# Nanobody design against a Xanthomonadaceae lipoprotein SmpA/OmlA domain-containing protein

Target sequence: MHIRILQIFFLVTLTSYSSSAVSSPLLSSLAAELRAMRALPMATPTNARCPSDTAPLIGLSQNQLQVALGKPDFINKSDRSWTYFFTSPVPPHQFGGGYPELSFAIGTTKRVVNVTCHYSR

Starting nanobody, numbered sequentially along the chain: QVQLQESGGGLVQAGGSLRLSCAASGIISKYNIMAWYRQTPGKQRERIAIILSFGSTIYVDSVKGRFTISRDDAKNTMYLQMNSLIPEDTAVYYCNLVEFLEAGEEEFWGRGTQVTVSS

A model of the two together, with the target as the first chain:
């Protein structure tokens, strides 16, 4: 463990295109979690939990979200929110199951102005 | 400088149980991931269980229902409870820690502990 650059390369499979250029530890942790879940077979039960504090995510840019988390699972154009389902891949016709839905309200400056997390029904 | 120290490996008969421990020294970031990997000779190291910053756990199918990953944050220690062991579980088991810091990510590995399951 003597070369920091080598360790960053060793993490690529867990955090590929994660926020290595972004200085938000919470966003990087969420990106790693989402990526791990998306590698599971479709409809695999998970026990993910909403983060207890989302305040560090306020002010992140829309581009930072897309780089770290990828394409949102749902975009609500009427309120400009992006929602990510923190679970394994979901079948197209099935919703609900109690997994976290993390929603980012994107302001007109393309920055996060609010974050909510609730468990799907 | 974080160091990982593994214990609990050994020889066990098929159907038996073992509990592996991985103690981390030093101060660990609030946002981190810990995982267990295993490796048999001639094959790539496989991540078999992961515990995420907020307590989520994920397992590969071959160990799901038999192995349980857990952590004690007060002791900076991760565990792998291995039940219903089969000879195919024979491998070197590695502890892994990834920390998410403002300066970037850091990854640490244990030296590994041998688990041998006899039939």
């Amino acid at each position: 463990m003597h070369i920091r650059i080598l360790q960053i390369f060793f993490l690529v499979t867990l955090t590929s295109y994660s926020s290595s250029a972004v200085s938000s530890p919470l966003l990087s942790s969420l990106a790693a979690e989402l990526r791990a879940m998306r590698a599971l077979p479709m409809a695999t039960p998970t026990n993910a939990r909403c983060p207890s504090d989302t305040a560090p995510l306020i002010g992140l840019s829309q581009n930072q979200l897309q780089v770290a988390l990828g394409k949102p699972d749902f975009i609500n154009k009427s309120d400009r929110s992006w929602t990510y389902f923190f679970t394994s891949p979901v079948p197209p016709h099935q919703f609900g199951g109690g997994y976290p839905e993390l929603s980012f309200a994107i302001g007109t400056t393309k920055r996060v102005v609010n974050v909510t997390c609730h468990y799907s029904r | 400088q974080v160091q990982l120290q593994e214990s609990g490996g050994g020889l066990v008969q098929a159907g038996g149980s073992l509990r592996l421990s991985c103690a981390a020294s030093g101060i660990i970031s609030k946002y981190n991931i810990m995982a267990w990997y295993r490796q048999t000779p001639g094959k790539q190291r496989e991540r078999i269980a992961i515990i995420l910053s907020f307590g989520s756990t994920i397992y590969v199918d071959s160990v799901k229902g038999r192995f349980t990953i857990s952590r004690d944050d007060a002791k900076n220690t991760m565990y792998l409870q291995m039940n219903s062991l089969i000879p195919e579980d024979t491998a070197v088991y590695y502890c892994n820690l990834v920390e998410f810091l403002e300066a970037g990510e850091e990854e640490f590995w244990g030296r590994g502990t041998q688990v041998t399951v006899s039939s």

All structures and binding effects described here are computed predictions rather than measurements.

## Round 1: S to T at position 53

The binder's S53, in CDR2, hydrogen bonds to target S29. With T in its place, predicted affinity increases, and this design becomes the current lead. The pose shifts and T53 only grazes S29, so the contacts do not explain the gain.

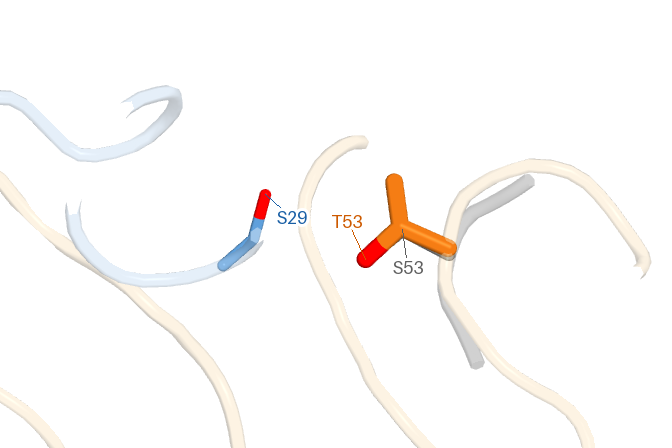
S to T at binder position 53 beside target S29, with the old side chain gray, the new one orange and target residues blue. The close-ups each come from a single predicted structure, whose polar contacts are dashed; the text counts only contacts that most of the models share.

## Round 2: F to T at position 54

In the current lead, F54 of CDR2 rests against target L26, L30 and P51. The swap decreases predicted affinity. T54 only brushes target R49 and P51, and the binder moves, bringing its I33 against target A32 and altering the backbone hydrogen bonding between its T57 and target N47. T is probably too small to cover the nonpolar patch under the ring.

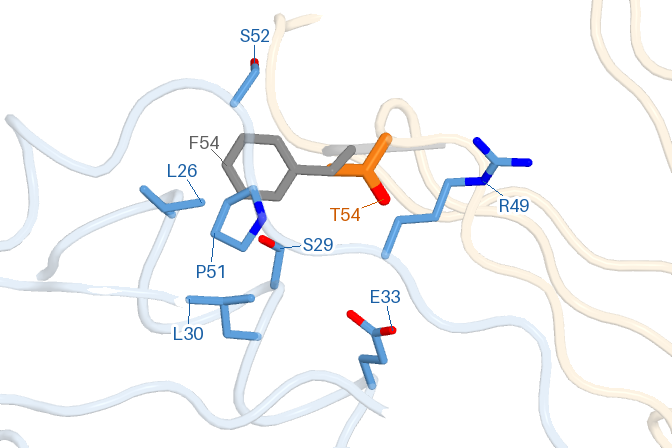
F to T at binder position 54, with target L26, L30, R49 and P51.

## Round 3: F to S at position 54

The same ring, lying on target L26, L30 and P51, now gives way to S. Predicted affinity decreases sharply. S54 makes only glancing contact with target E33 and R49. Smaller and more polar than T, it likely replaces even less of the hydrophobic surface.

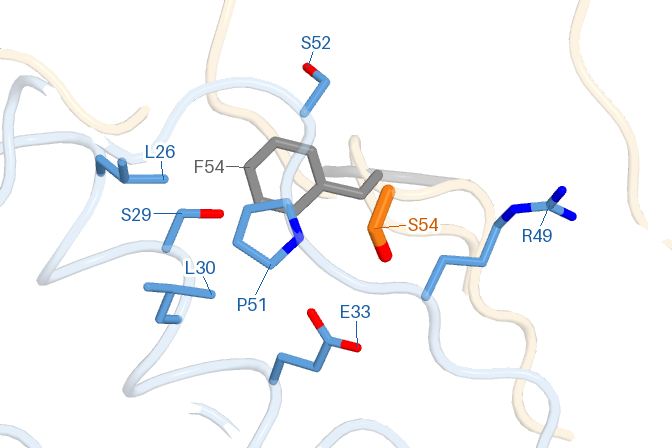
F to S at binder position 54, with target L26, L30, E33, R49 and P51.

## Round 4: F to V at position 100

The binder's F100, in CDR3, lies along a target helix, touching P25, S28, S29 and A32. A large decrease in predicted affinity follows the swap, and the model cannot place the variant reliably. V is hydrophobic too, but probably too short to span these helical turns.

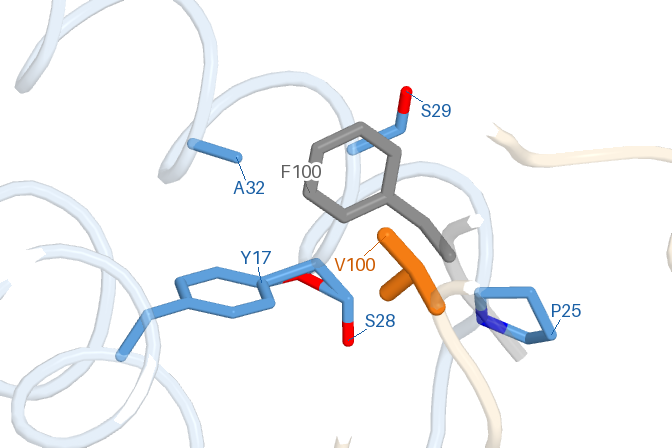
F to V at binder position 100, with target P25, S28, S29 and A32.

## Round 5: Y to R at position 31

Y31, in the binder's CDR1, sits against target P25 and L26. With R here, predicted affinity decreases steeply. No dependable pose emerges, perhaps because a flexible, charged side chain is a poor substitute for a flat ring on these nonpolar residues.

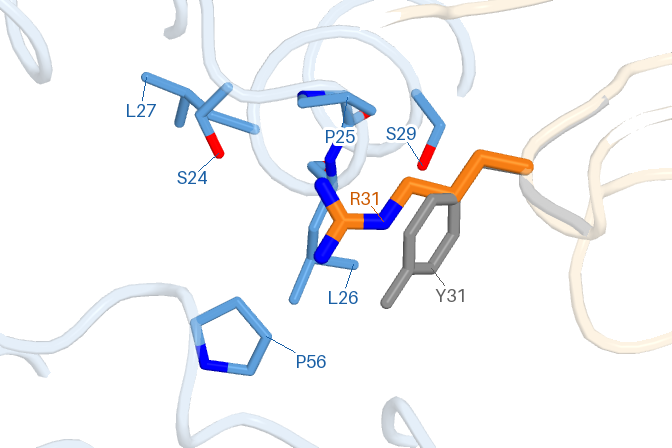
Y to R at binder position 31, laid onto the earlier design's pose, with target P25 and L26.

## Round 6: I to Y at position 58

The binder's I58, in CDR2, nestles among target A36, M37 and L40. Predicted affinity decreases greatly with Y, and the binding mode becomes uncertain. A long ring with a polar tip may not fit a surface that accommodates a compact aliphatic group.

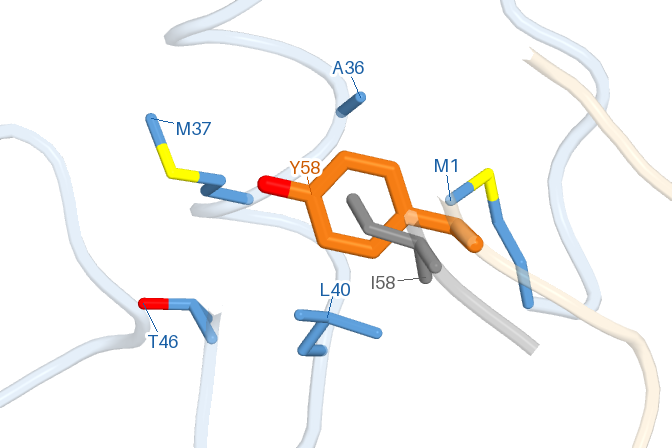
I to Y at binder position 58, with target A36, M37 and L40.

## Round 7: Y to Q at position 31

This swap puts a neutral amide in place of the ring that meets target P25 and L26. The decrease in predicted affinity is large, and the complex has no trustworthy arrangement. Since Q carries no charge, the loss of Y itself may be the problem it shares with R.

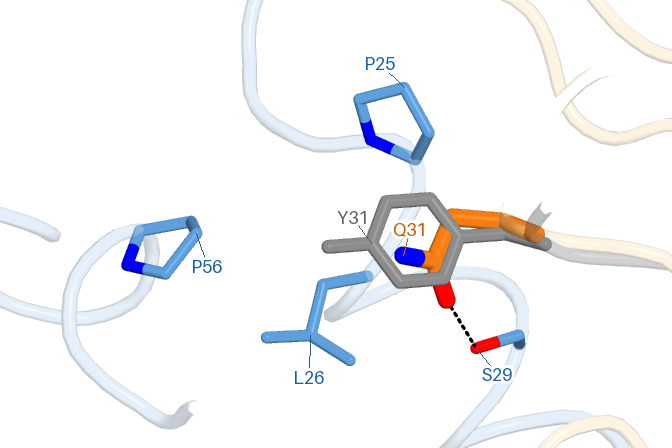
Y to Q at binder position 31, with target P25 and L26.

## Round 8: E to M at position 105

The binder's E105, in CDR3, touches target T15 and hydrogen bonds to S18 in the starting design, but has no stable partner in the current lead. Changing it to M decreases predicted affinity. The pose moves and M105 finds no stable partner either, leaving the result unexplained by contacts.

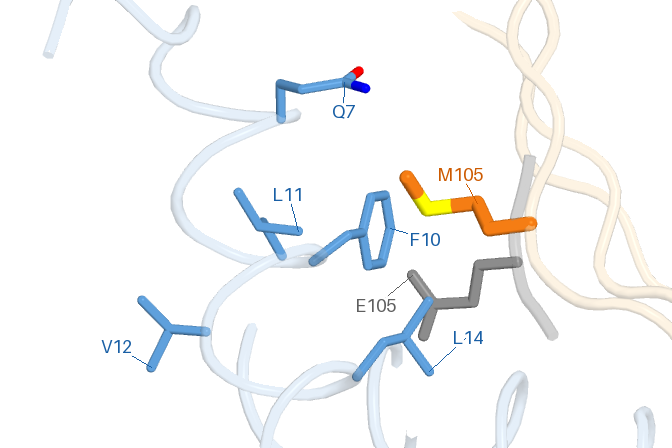
E to M at binder position 105, with target Q7, F10, L11, V12 and L14.

## Round 9: I to F at position 58

Here F replaces the I that contacts target A36, M37 and L40. Predicted affinity decreases by a wide margin. The binder shifts, and F58 keeps A36 and L40 but loses M37. F lacks the hydroxyl of Y, so ring bulk or shape is the likelier obstacle for both.

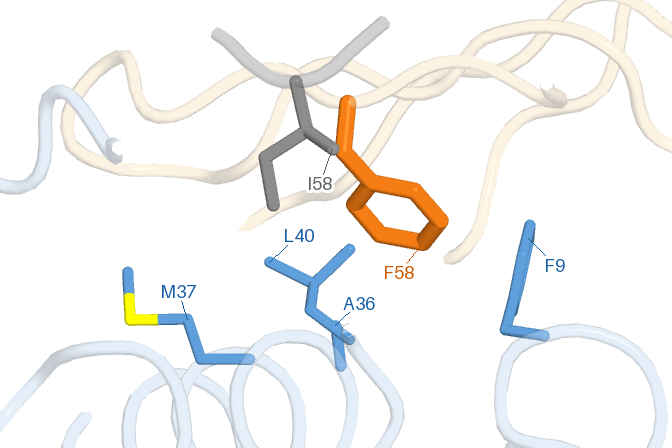
I to F at binder position 58, with target A36, M37 and L40.

## Round 10: T to M at position 57

The binder's T57, in CDR2, hydrogen bonds to target N47 through both backbone and side chain. Predicted affinity increases with M, making this variant the current lead, with T53 retained.

M57 keeps only the backbone bond. As the pose adjusts, binder Y31 and T53 settle against target S29, and binder L52 reaches target A36. The gain may come from this closer fit along the helix rather than from M57's own contacts.

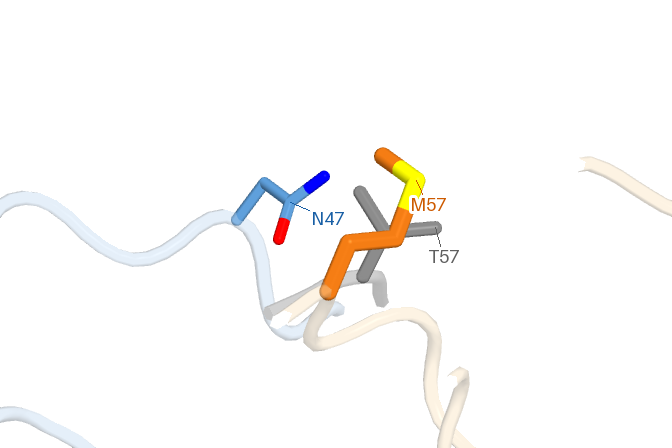
T to M at binder position 57, with target N47.

## Round 11: F to T at position 54

In the current lead, F54 contacts target L26, S29, L30, E33 and P51, while its backbone hydrogen bonds to E33 and to the backbone of R49. Swapping in T on this background decreases predicted affinity sharply, and no reliable pose is found. The penalty exceeds that in round 2, possibly because more of the interface now depends on the ring.

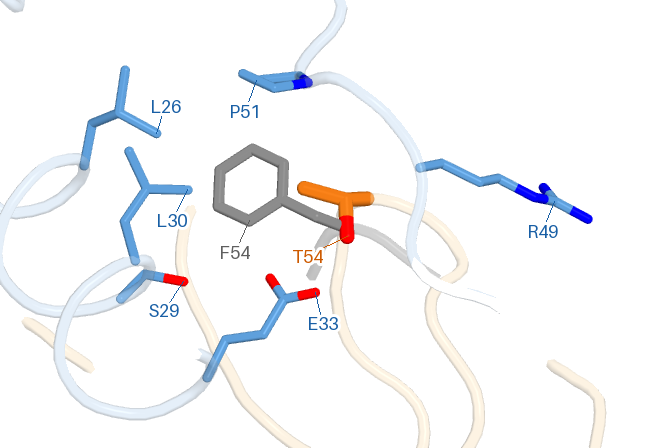
F to T at binder position 54, with target L26, S29, L30, E33, R49 and P51.

## Round 12: G to W at position 55

The backbone of the binder's G55, in CDR2, hydrogen bonds to target E33 and N47. W brings a large decrease in predicted affinity. It leans on target R49, but the original bonds disappear and the pose shifts. Binder Y31 and F54 lose target S29, and binder S56 loses its backbone bond to E33. The large side chain probably pushes the loop out of position.

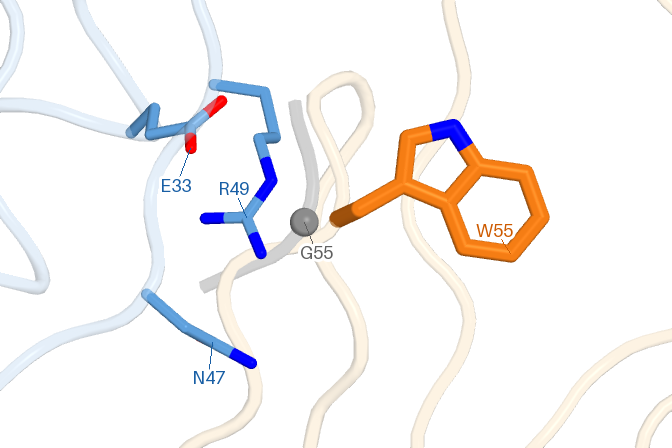
G to W at binder position 55, with target E33, N47 and R49.

## Round 13: G to D at position 55

The much smaller D now replaces the G whose backbone bonds to target E33 and N47. Predicted affinity again decreases steeply, and D55 only skims target N47 and R49. In the shifted pose, binder S56 gains target A48, but binder Y31 loses S29, L52 loses A36, and T53 loses a backbone bond to E33. Repulsion from E33 may contribute, though the W result suggests that the loop needs the small size or backbone freedom of G.

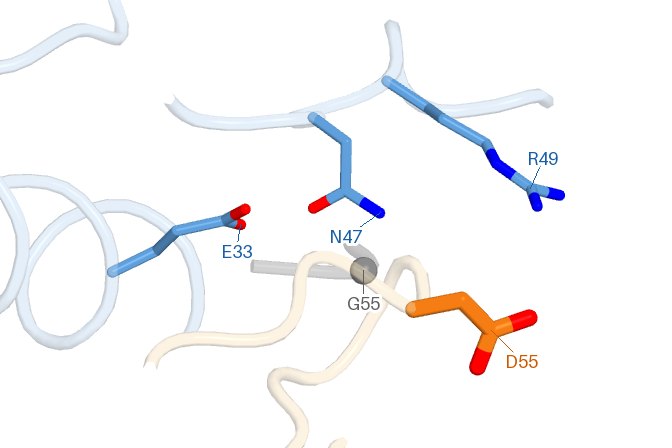
G to D at binder position 55, with target E33, N47 and R49.

## Round 14: L to F at position 52

The binder's L52, in CDR2, touches A32, E33 and A36 on the target helix. The swap increases predicted affinity, so F52 joins T53 and M57 in the current lead.

F52 lies on E33 and A36, and the binder repositions. Its K30 forms a salt bridge with target D53, and its Y31 hydrogen bonds to the same residue. Binder Y31 and T53 give up their packing against target S29, and T53 loses its backbone bond to E33 while gaining a hydrogen bond to S29. The ring may help indirectly, by favoring a pose that brings CDR1 to target D53.

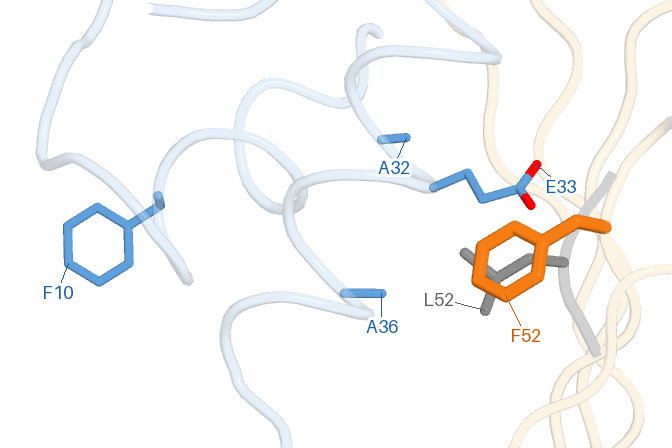
L to F at binder position 52, with target A32, E33 and A36.

## Round 15: Y to K at position 31

Binder Y31 now both covers target P25 and L26 and hydrogen bonds to target D53. With K, predicted affinity decreases greatly. K31 still touches P25 and L26 but does not bond to D53, despite its opposite charge. Binder K30 and F54 also lose D53, suggesting that Y helps hold this group of contacts together.

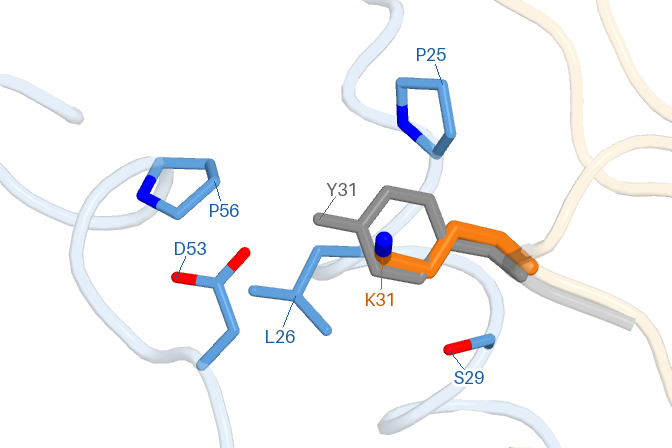
Y to K at binder position 31, with target P25, L26 and D53.

## Round 16: Y to F at position 31

This swap keeps the ring that meets target P25 and L26 and removes the hydroxyl that bonds to target D53. The result is a large decrease in predicted affinity, with no dependable pose. Because only the hydroxyl differs, the ring alone appears insufficient on this background.

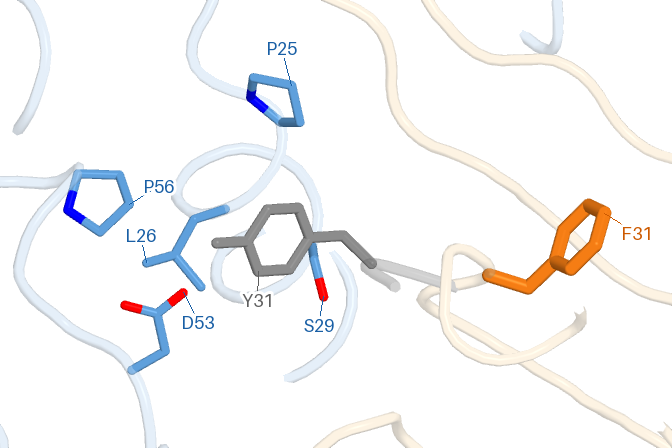
Y to F at binder position 31, laid onto the earlier design's pose, with target P25, L26 and D53.

## The final design

The best design is the one from round 14, carrying L to F at position 52, S to T at position 53 and T to M at position 57. Its predicted affinity is far higher than that of the starting nanobody, and its interface is modelled with confidence.

Final sequence: QVQLQESGGGLVQAGGSLRLSCAASGIISKYNIMAWYRQTPGKQRERIAIIFTFGSMIYVDSVKGRFTISRDDAKNTMYLQMNSLIPEDTAVYYCNLVEFLEAGEEEFWGRGTQVTVSS

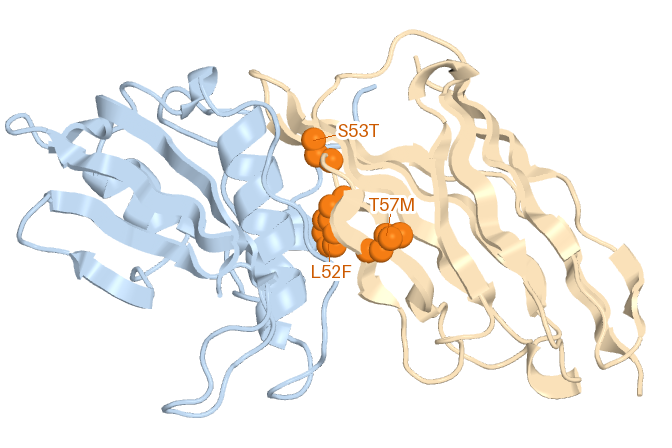
The whole final complex, with the target pale blue, the binder pale orange and the side chains that differ from the start as orange spheres.

## What this target wants from a binder

The predictions favor nonpolar coverage of the target's helical surface from P25 to A36 and its neighbors. Binder F54 covers target L26, L30 and P51, binder F100 spans P25 to A32, and binder F52 meets E33 and A36. Position 58 is best served by the branched, aliphatic I against target A36, M37 and L40.

Polar contacts complete the modelled interface. Binder Y31 supplies both a ring for target P25 and L26 and a hydroxyl for D53, which also pairs with binder K30. Binder T53 and S56 hydrogen bond to target S29 and E33, respectively. M is favored over T at position 57, beside target N47, and G is preferred at 55. The contacts of binder E105 with the target's N-terminal region vary between models, making them a weak basis for design.

The predictions argue against small side chains at binder positions 54 and 100, aromatic rings at 58, W or D at 55, M at 105, and R, Q, K or even F in place of Y31.